Shaping a minibinder against a Cytophagales sorting domain protein

The binder covers a patch of strands and an adjoining loop on the target, a secretion system C-terminal sorting domain-containing protein from Cytophagales. This surface mixes hydrophobic and aromatic side chains with charged ones, and the 91-residue binder meets it with its second and third helices. All structures and binding effects described here are inferred by computation, not observed in experiments.

Target sequence: MYNKLIILTFALFLSMTAMAQEVNTNVVSAETSFYNSSVDLNKNRIEIYPNPAVEYVVVQINNSTLENAEFELHSLIGNEIKIDAENLGNGRYKIPVKNYATGYYFVVVKDEATRFKKAFRFLKN

Starting binder: SDIEEIETMIPKAEELLDQAIEVKNSPGEGSEEREEKIEELLSQLILSLIELRRKVDEQAEENPDEEEKYEEFRRKVLELMRKTAPIIASL

The two are predicted to dock like this:
Amino acid sequence: MYNKLIILTFALFLSMTAMAQEVNTNVVSAETSFYNSSVDLNKNRIEIYPNPAVEYVVVQINNSTLENAEFELHSLIGNEIKIDAENLGNGRYKIPVKNYATGYYFVVVKDEATRFKKAFRFLKN
Amino acid sequence: SDIEEIETMIPKAEELLDQAIEVKNSPGEGSEEREEKIEELLSQLILSLIELRRKVDEQAEENPDEEEKYEEFRRKVLELMRKTAPIIASL
């Protein structure tokens, strides 16, 4: 009488244990692979603020892989404005713009070592 | 040749501008995905126009015998920059 009950409970326990192990392993492996791929796609995320700018603009580079980040400032018609960005730490750089005319500008963030180059617009008030 | 390279680069910038206009005018306005697409196209377009402007100016200086041709290229690049301004202002 108890032998059938013990066998049934043991079989259910083994099935639940094996199923739980396989599901947990597959889910964790798949999520880990997918998550790592997603993090790689988010490298070098850039935010520009404040926008509109009055006295300065900050370039914030999140998850940076850049080795030697350089910055250019361009007018709406593409004239380059020579600037020096101040490194604030933690991937943040400050560009003074107080003395520039009101209008749209482009910040080019580049790094030749990693072949990175992107342009971002902001409005100077 | 440098002229042939510039002649190849201009249509690519025009295509980026056309794509930006098309996405801006699409029926799916206001979506986060649409806004990200426009910003990426604008980044590519602006970088192309900056590079074109530099190359045209550099080659014009190095090739004074071809001044008329490089002035034509400069006008085309400036016109594309002008056409980009309304898109920038409307974001």
């Amino acid at each position: 009488m108890y032998n059938k009950l013990i066998i049934l409970t043991f079989a259910l326990f083994l099935s639940m244990t094996a199923m739980a192990q396989e599901v947990n392993t597959n889910v964790v492996s798949a999520e880990t692979s997918f998550y790592n791929s997603s993090v790689d796609l988010n490298k070098n995320r850039i935010e520009i603020y404040p926008n509109p700018a009055v006295e300065y603009v900050v370039v914030q580079i999140n998850n940076s892989t850049l080795e030697n980040a350089e910055f250019e400032l361009h007018s709406l018609i593409g004239n380059e404005i020579k600037i020096d960005a101040e490194n604030l730490g933690n991937g943040r750089y400050k560009i003074p713009v107080k003395n520039y005319a009101t209008g749209y500008y482009f910040v080019v963030v580049k790094d030749e070592a990693t072949r990175f180059k992107k342009a971002f617009r902001f409005l100077k008030n | 040749s440098d002229i042939e390279e510039i002649e190849t680069m201009i249509p690519k910038a025009e295509e980026l501008l056309d794509q930006a206009i098309e996405v801006k005018n699409s029926p799916g306005e206001g979506s986060e995905e649409r806004e990200e697409k426009i910003e990426e196209l604008l980044s590519q377009l602006i970088l192309s126009l900056i590079e074109l402007r530099r190359k045209v100016d550099e080659q014009a200086e190095e090739n004074p015998d071809e001044e008329e041709k490089y002035e034509e290229f400069r006008r085309k690049v400036l016109e594309l920059m002008r056409k980009t301004a309304p898109i920038i202002a409307s974001l």

Each candidate is made from the baseline, the best design so far, and is compared with it.

What happens when binder Leu47 changes to Met? This helix 2 leucine rests against the target's Val108, Lys117, Lys118 and Ala119. Predicted binding is greatly reduced, and no reliable bound arrangement emerges. Methionine is also hydrophobic, but its longer, unbranched chain may fit this spot less well.

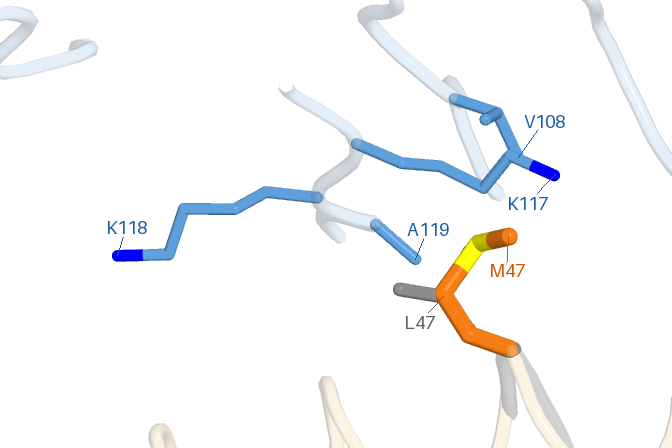
Binder Leu47 to Met, overlaid on the baseline pose near target Val108, Lys117, Lys118 and Ala119, with the old side chain gray, the new one orange and target residues blue. Dashes in these pictures mark polar contacts in a single prediction; some don't hold up in repeat predictions, and the text doesn't count them.

How does Ala89 to Met fare in binder helix 3, where the alanine touches target Tyr104? Predicted binding is essentially unchanged, so alanine stays. The pose shifts and methionine lies against the same tyrosine, suggesting room for a longer chain but little reward for it here.

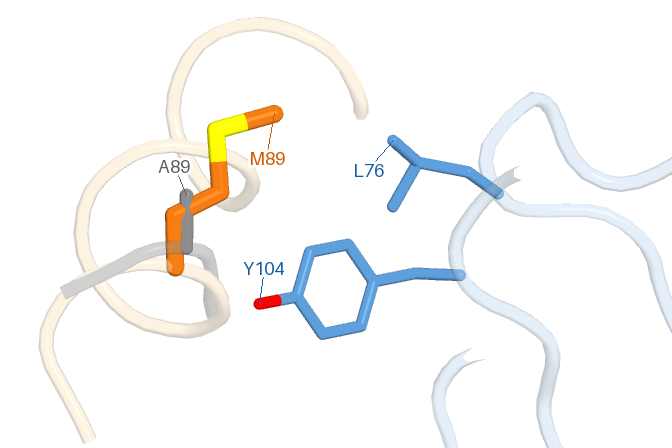
Binder Ala89 to Met, with target Leu76 and Tyr104.

What does Leu47 to Phe do to the binder's contact with target Val108 and Lys117 through Ala119? The result is a large predicted loss. The binder cannot be placed with confidence, perhaps because a broad, rigid ring does not fit where leucine does.

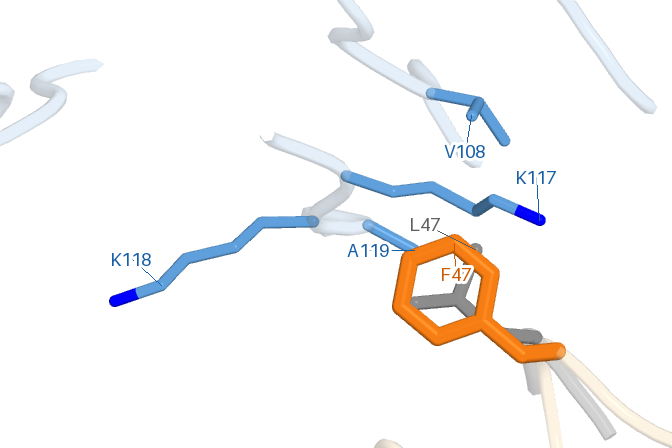
Binder Leu47 to Phe, with target Val108, Lys117, Lys118 and Ala119.

And what of binder Leu47 to Pro, against those same four target residues? The predicted effect is strongly negative, again without a dependable pose. Proline has less reach and cannot donate a backbone hydrogen bond, so it probably disturbs both the packing and helix 2.

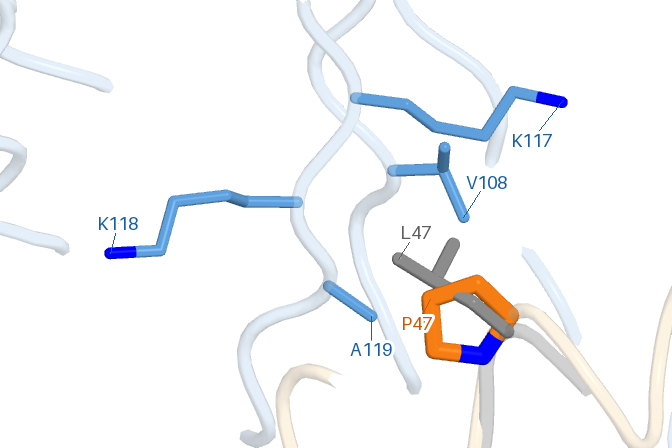
Binder Leu47 to Pro, overlaid on the baseline pose near target Val108, Lys117, Lys118 and Ala119.

What follows from Gln59 to Phe, at a binder helix 2 position with no lasting target contact? This replacement is predicted to boost binding greatly and joins the baseline. Phe59 makes no steady contact either, but the pose shifts, and the backbone of binder Ile88 gains a hydrogen bond to target Arg121. Packing is lost between binder Ile46 and target Ala119, binder Ile88 and target Tyr104, and binder Leu91 and target Arg121. These contacts do not clearly explain the gain, which may arise indirectly from how the binder's helices settle.

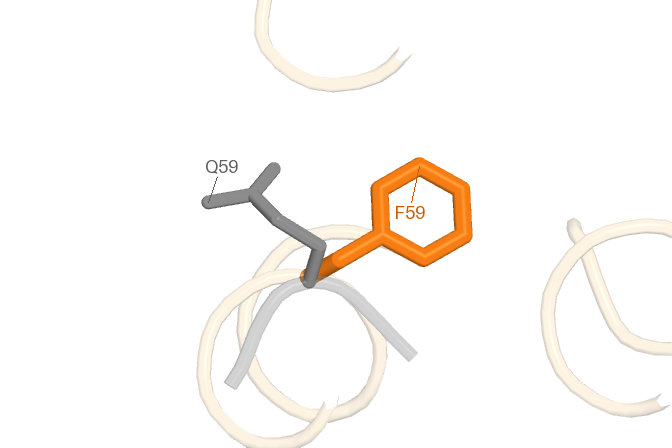
Binder Gln59 to Phe, with no target residue near enough to draw.

How do Leu47 to Ala and Arg53 to Glu act together? In binder helix 2, the leucine covers the target patch around Val108, and the arginine hydrogen-bonds to target Asn79. The candidate is expected to be a much weaker binder and has no trustworthy pose. Alanine probably leaves a gap, while glutamate brings negative charge toward an area containing target Glu72 and Glu80. Either could be responsible.

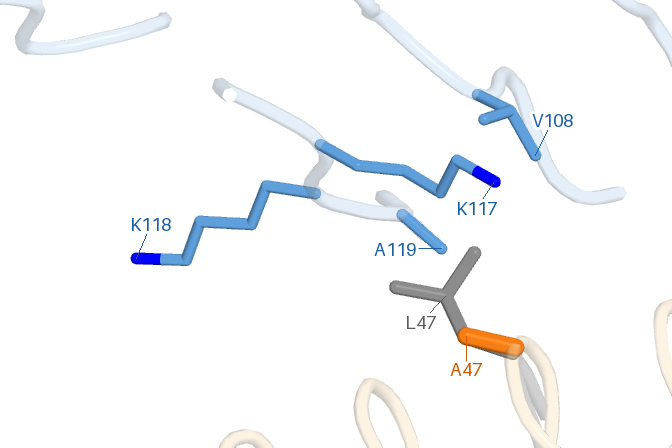
Binder Leu47 to Ala, overlaid on the baseline pose near target Val108, Lys117, Lys118 and Ala119.

What is the effect of binder Ala89 to Asp, where alanine meets target Tyr104? It is predicted to diminish binding sharply. The pose shifts, and aspartate only grazes the tyrosine. A short, negatively charged side chain is likely a poor partner for a ring that both alanine and methionine can lie against.

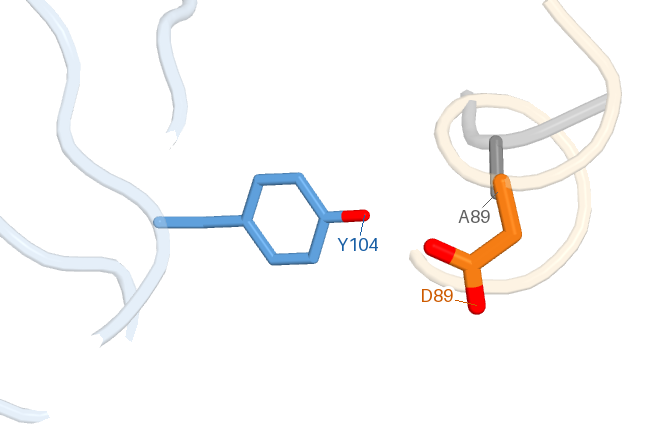
Binder Ala89 to Asp beside target Tyr104, with the old binder overlaid on the new pose.

What comes of Met81 to Asn in binder helix 3, where methionine leans on Gly78 of the target's loop? Predicted binding is improved, and Asn81 enters the baseline. Asparagine rests against target Ile77 and hydrogen-bonds to its backbone. A compact amide may suit the loop's exposed backbone better than a long hydrophobic chain.

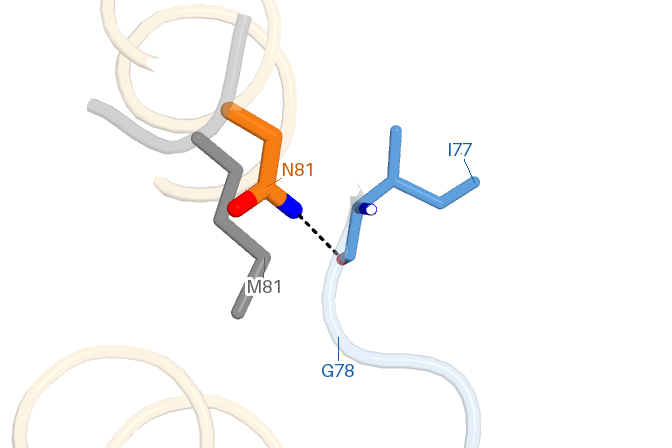
Binder Met81 to Asn, with target Ile77 and Gly78.

How does the binder respond to Glu39 to Met combined with Ile88 to Glu? Glu39, in helix 2, packs and forms a salt bridge with target Lys118. Ile88, in helix 3, touches target Leu76 and Phe106 while its backbone bonds to Arg121. The pair gives a predicted loss. In a different pose, Met39 merely brushes the target's Arg45 and Ile46, and Glu88 forms a salt bridge with target Arg121. That new bridge apparently cannot make up for the lost contacts, though the two replacements cannot be judged separately.

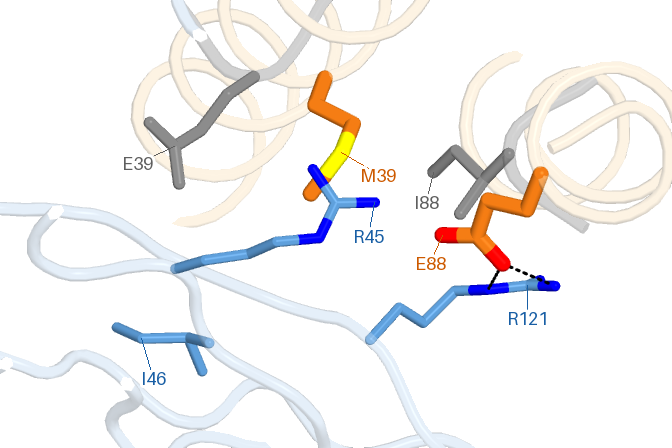
Binder Ile88 to Glu and Glu39 to Met near target Arg45, Ile46 and Arg121, with the old binder overlaid on the new pose.

What about Glu36 to Gln with Ser43 to Ile, both in binder helix 2? Glu36 has no regular target partner, whereas Ser43 sits against target Ala119 and hydrogen-bonds to its backbone. Predicted binding is severely reduced, and the binder's placement is uncertain. Isoleucine adds bulk and lacks a hydroxyl, making it the likelier cause, although it is not tested alone.

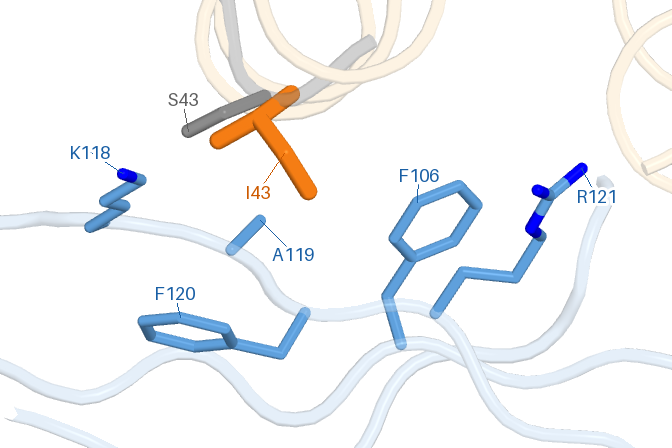
Binder Ser43 to Ile, overlaid on the baseline pose near target Phe106 and Lys118 through Arg121.

Where do binder Glu32 to Leu and Ser43 to Asp lead? The helix 2 glutamate has no steady target contact, and the serine bonds to the backbone of target Ala119. A large predicted loss follows, with no credible pose. Aspartate is polar but normally cannot donate a hydrogen bond, and its charge may be costly so close to the strand. Leu32 could also contribute.

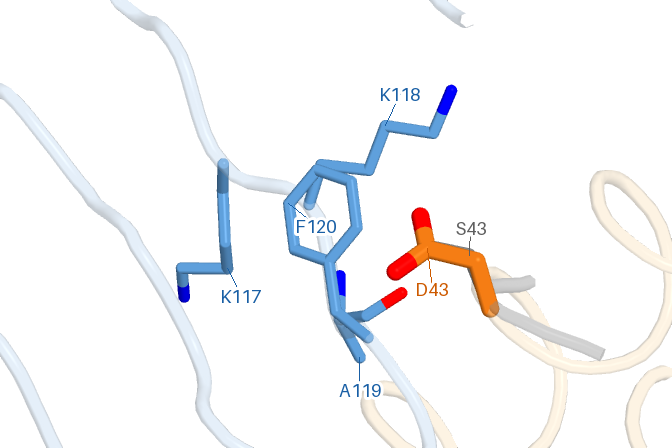
Binder Ser43 to Asp, overlaid on the baseline pose near target Lys117 through Phe120.

What does binder Ser43 to Trp do by itself, at the contact with target Ala119? The predicted effect is heavily negative, and no convincing complex forms. The large ring probably crowds the strand while removing serine's hydrogen bond.

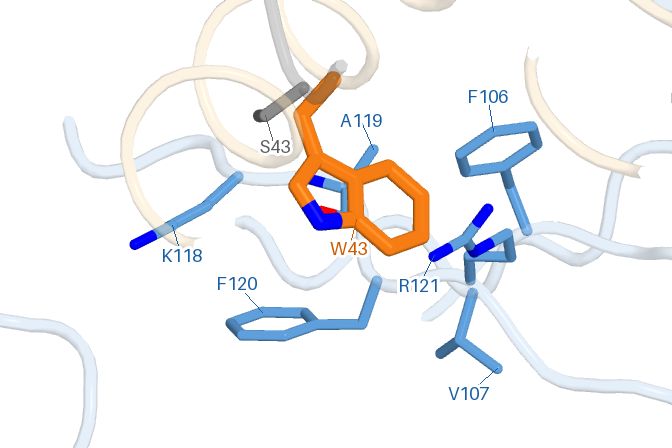
Binder Ser43 to Trp, overlaid on the baseline pose near target Phe106, Val107 and Lys118 through Arg121.

How does Glu62 to Gln play out at a binder helix 2 site without steady target contact? Predicted binding stays about level, and the baseline keeps glutamate. Glutamine finds no partner either. Binder Asn81 loses its hydrogen bond to target Ile77, which suggests that this bond is not essential.

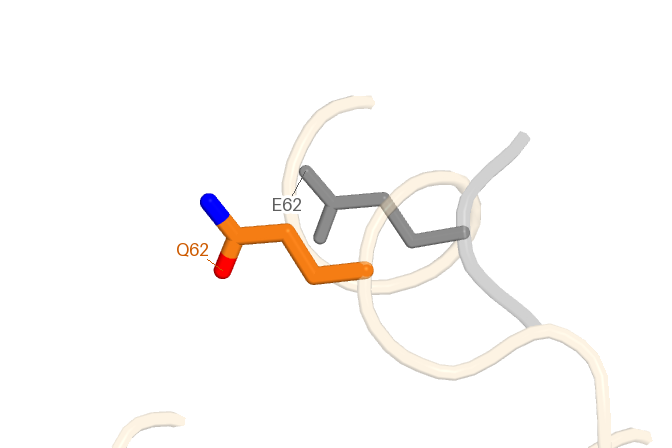
Binder Glu62 to Gln, with no target residue close enough to show.

What happens with binder Ser43 to Phe, in place of the hydroxyl that bonds to target Ala119? This candidate is expected to be a far weaker binder, with no well-defined pose. Like the other replacements here, phenylalanine is larger than serine and lacks its hydroxyl, so the site seems to need small size, that particular bond, or both.

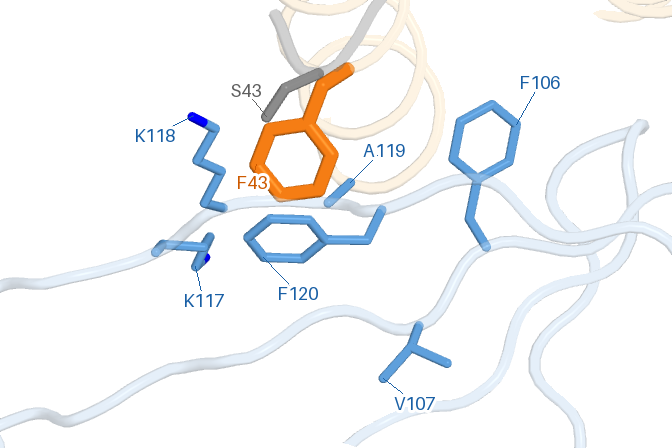
Binder Ser43 to Phe, overlaid on the baseline pose near target Phe106, Val107 and Lys117 through Phe120.

What does Glu58 to Arg do, reversing a binder helix 2 charge that has no consistent target partner? Predicted binding is much the same, and the replacement is not kept. Arginine also stays clear of the target, so charge here probably matters little.

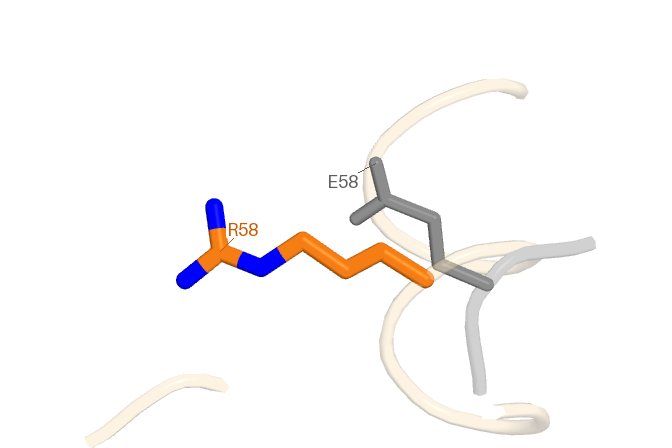
Binder Glu58 to Arg, with no target residue within drawing range.

How do Ile88 to Val and Ala89 to Arg combine in binder helix 3? Ile88 touches target Leu76 and Phe106 and bonds through its backbone to Arg121, while Ala89 touches target Tyr104. Together they bring a predicted gain, and both are kept. Valine preserves isoleucine's contacts, and arginine reaches target Leu76 as well as Tyr104, although binder Asn81 loses its hydrogen bond. Arginine's long stem may cover more hydrophobic surface, but neither replacement can be credited alone.

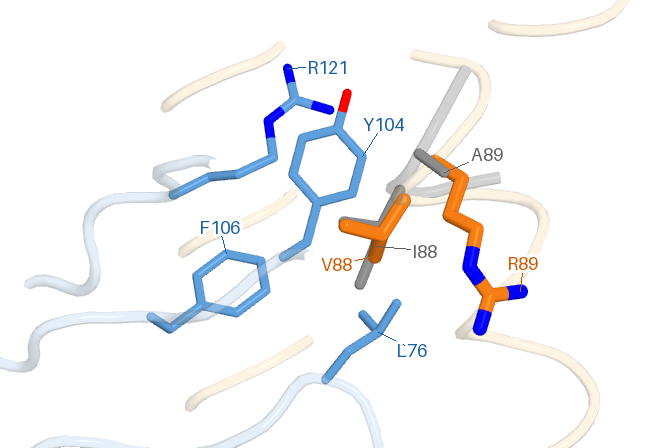
Binder Ile88 to Val and Ala89 to Arg, with target Leu76, Tyr104, Phe106 and Arg121.

The best design overall carries Gln59 to Phe, Met81 to Asn, Ile88 to Val and Ala89 to Arg. It is expected to be a much stronger binder than the starting design, and its interface is modelled with confidence.

Final binder: SDIEEIETMIPKAEELLDQAIEVKNSPGEGSEEREEKIEELLSQLILSLIELRRKVDEFAEENPDEEEKYEEFRRKVLELNRKTAPIVRSL

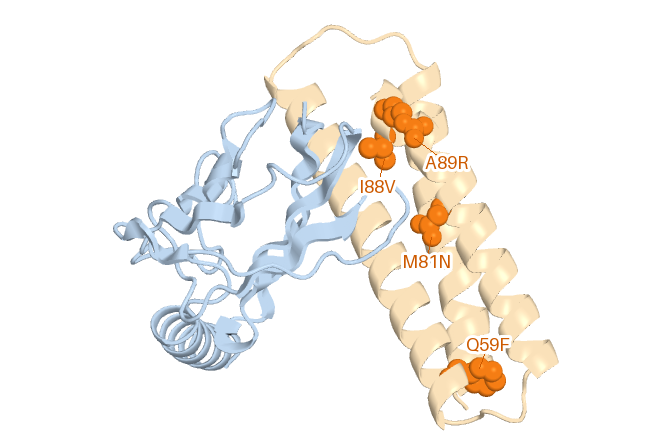
The whole final complex, with the target pale blue, the binder pale orange and side chains that differ from the start as orange spheres.

For this target, the predictions favor a closely fitted helix 2, with binder Ser43 bonding to the backbone of target Ala119 and binder Leu47 lying against target Val108 and Lys117 through Ala119. Around these, binder Ile46 and Ile50 cover target Phe106 and His74, and binder Arg53 bonds to target Asn79. Binder Glu39 and Glu40 pair with target Lys118, and binder Arg54 with target Glu72 and Glu80, despite nearby target Lys110 and Lys117. None of these surrounding positions is tested alone.

In binder helix 3, the predictions favor a small amide at 81 beside target Ile77, and a branched hydrophobic residue at 88 against target Leu76 and Phe106, with valine there accompanied by Arg89 over target Tyr104. They also favor binder Phe59, away from the interface. They argue against bulky or acidic side chains at binder position 43, any tested substitute for Leu47, aspartate at 89, and giving up Glu39 together with the hydrophobic residue at 88.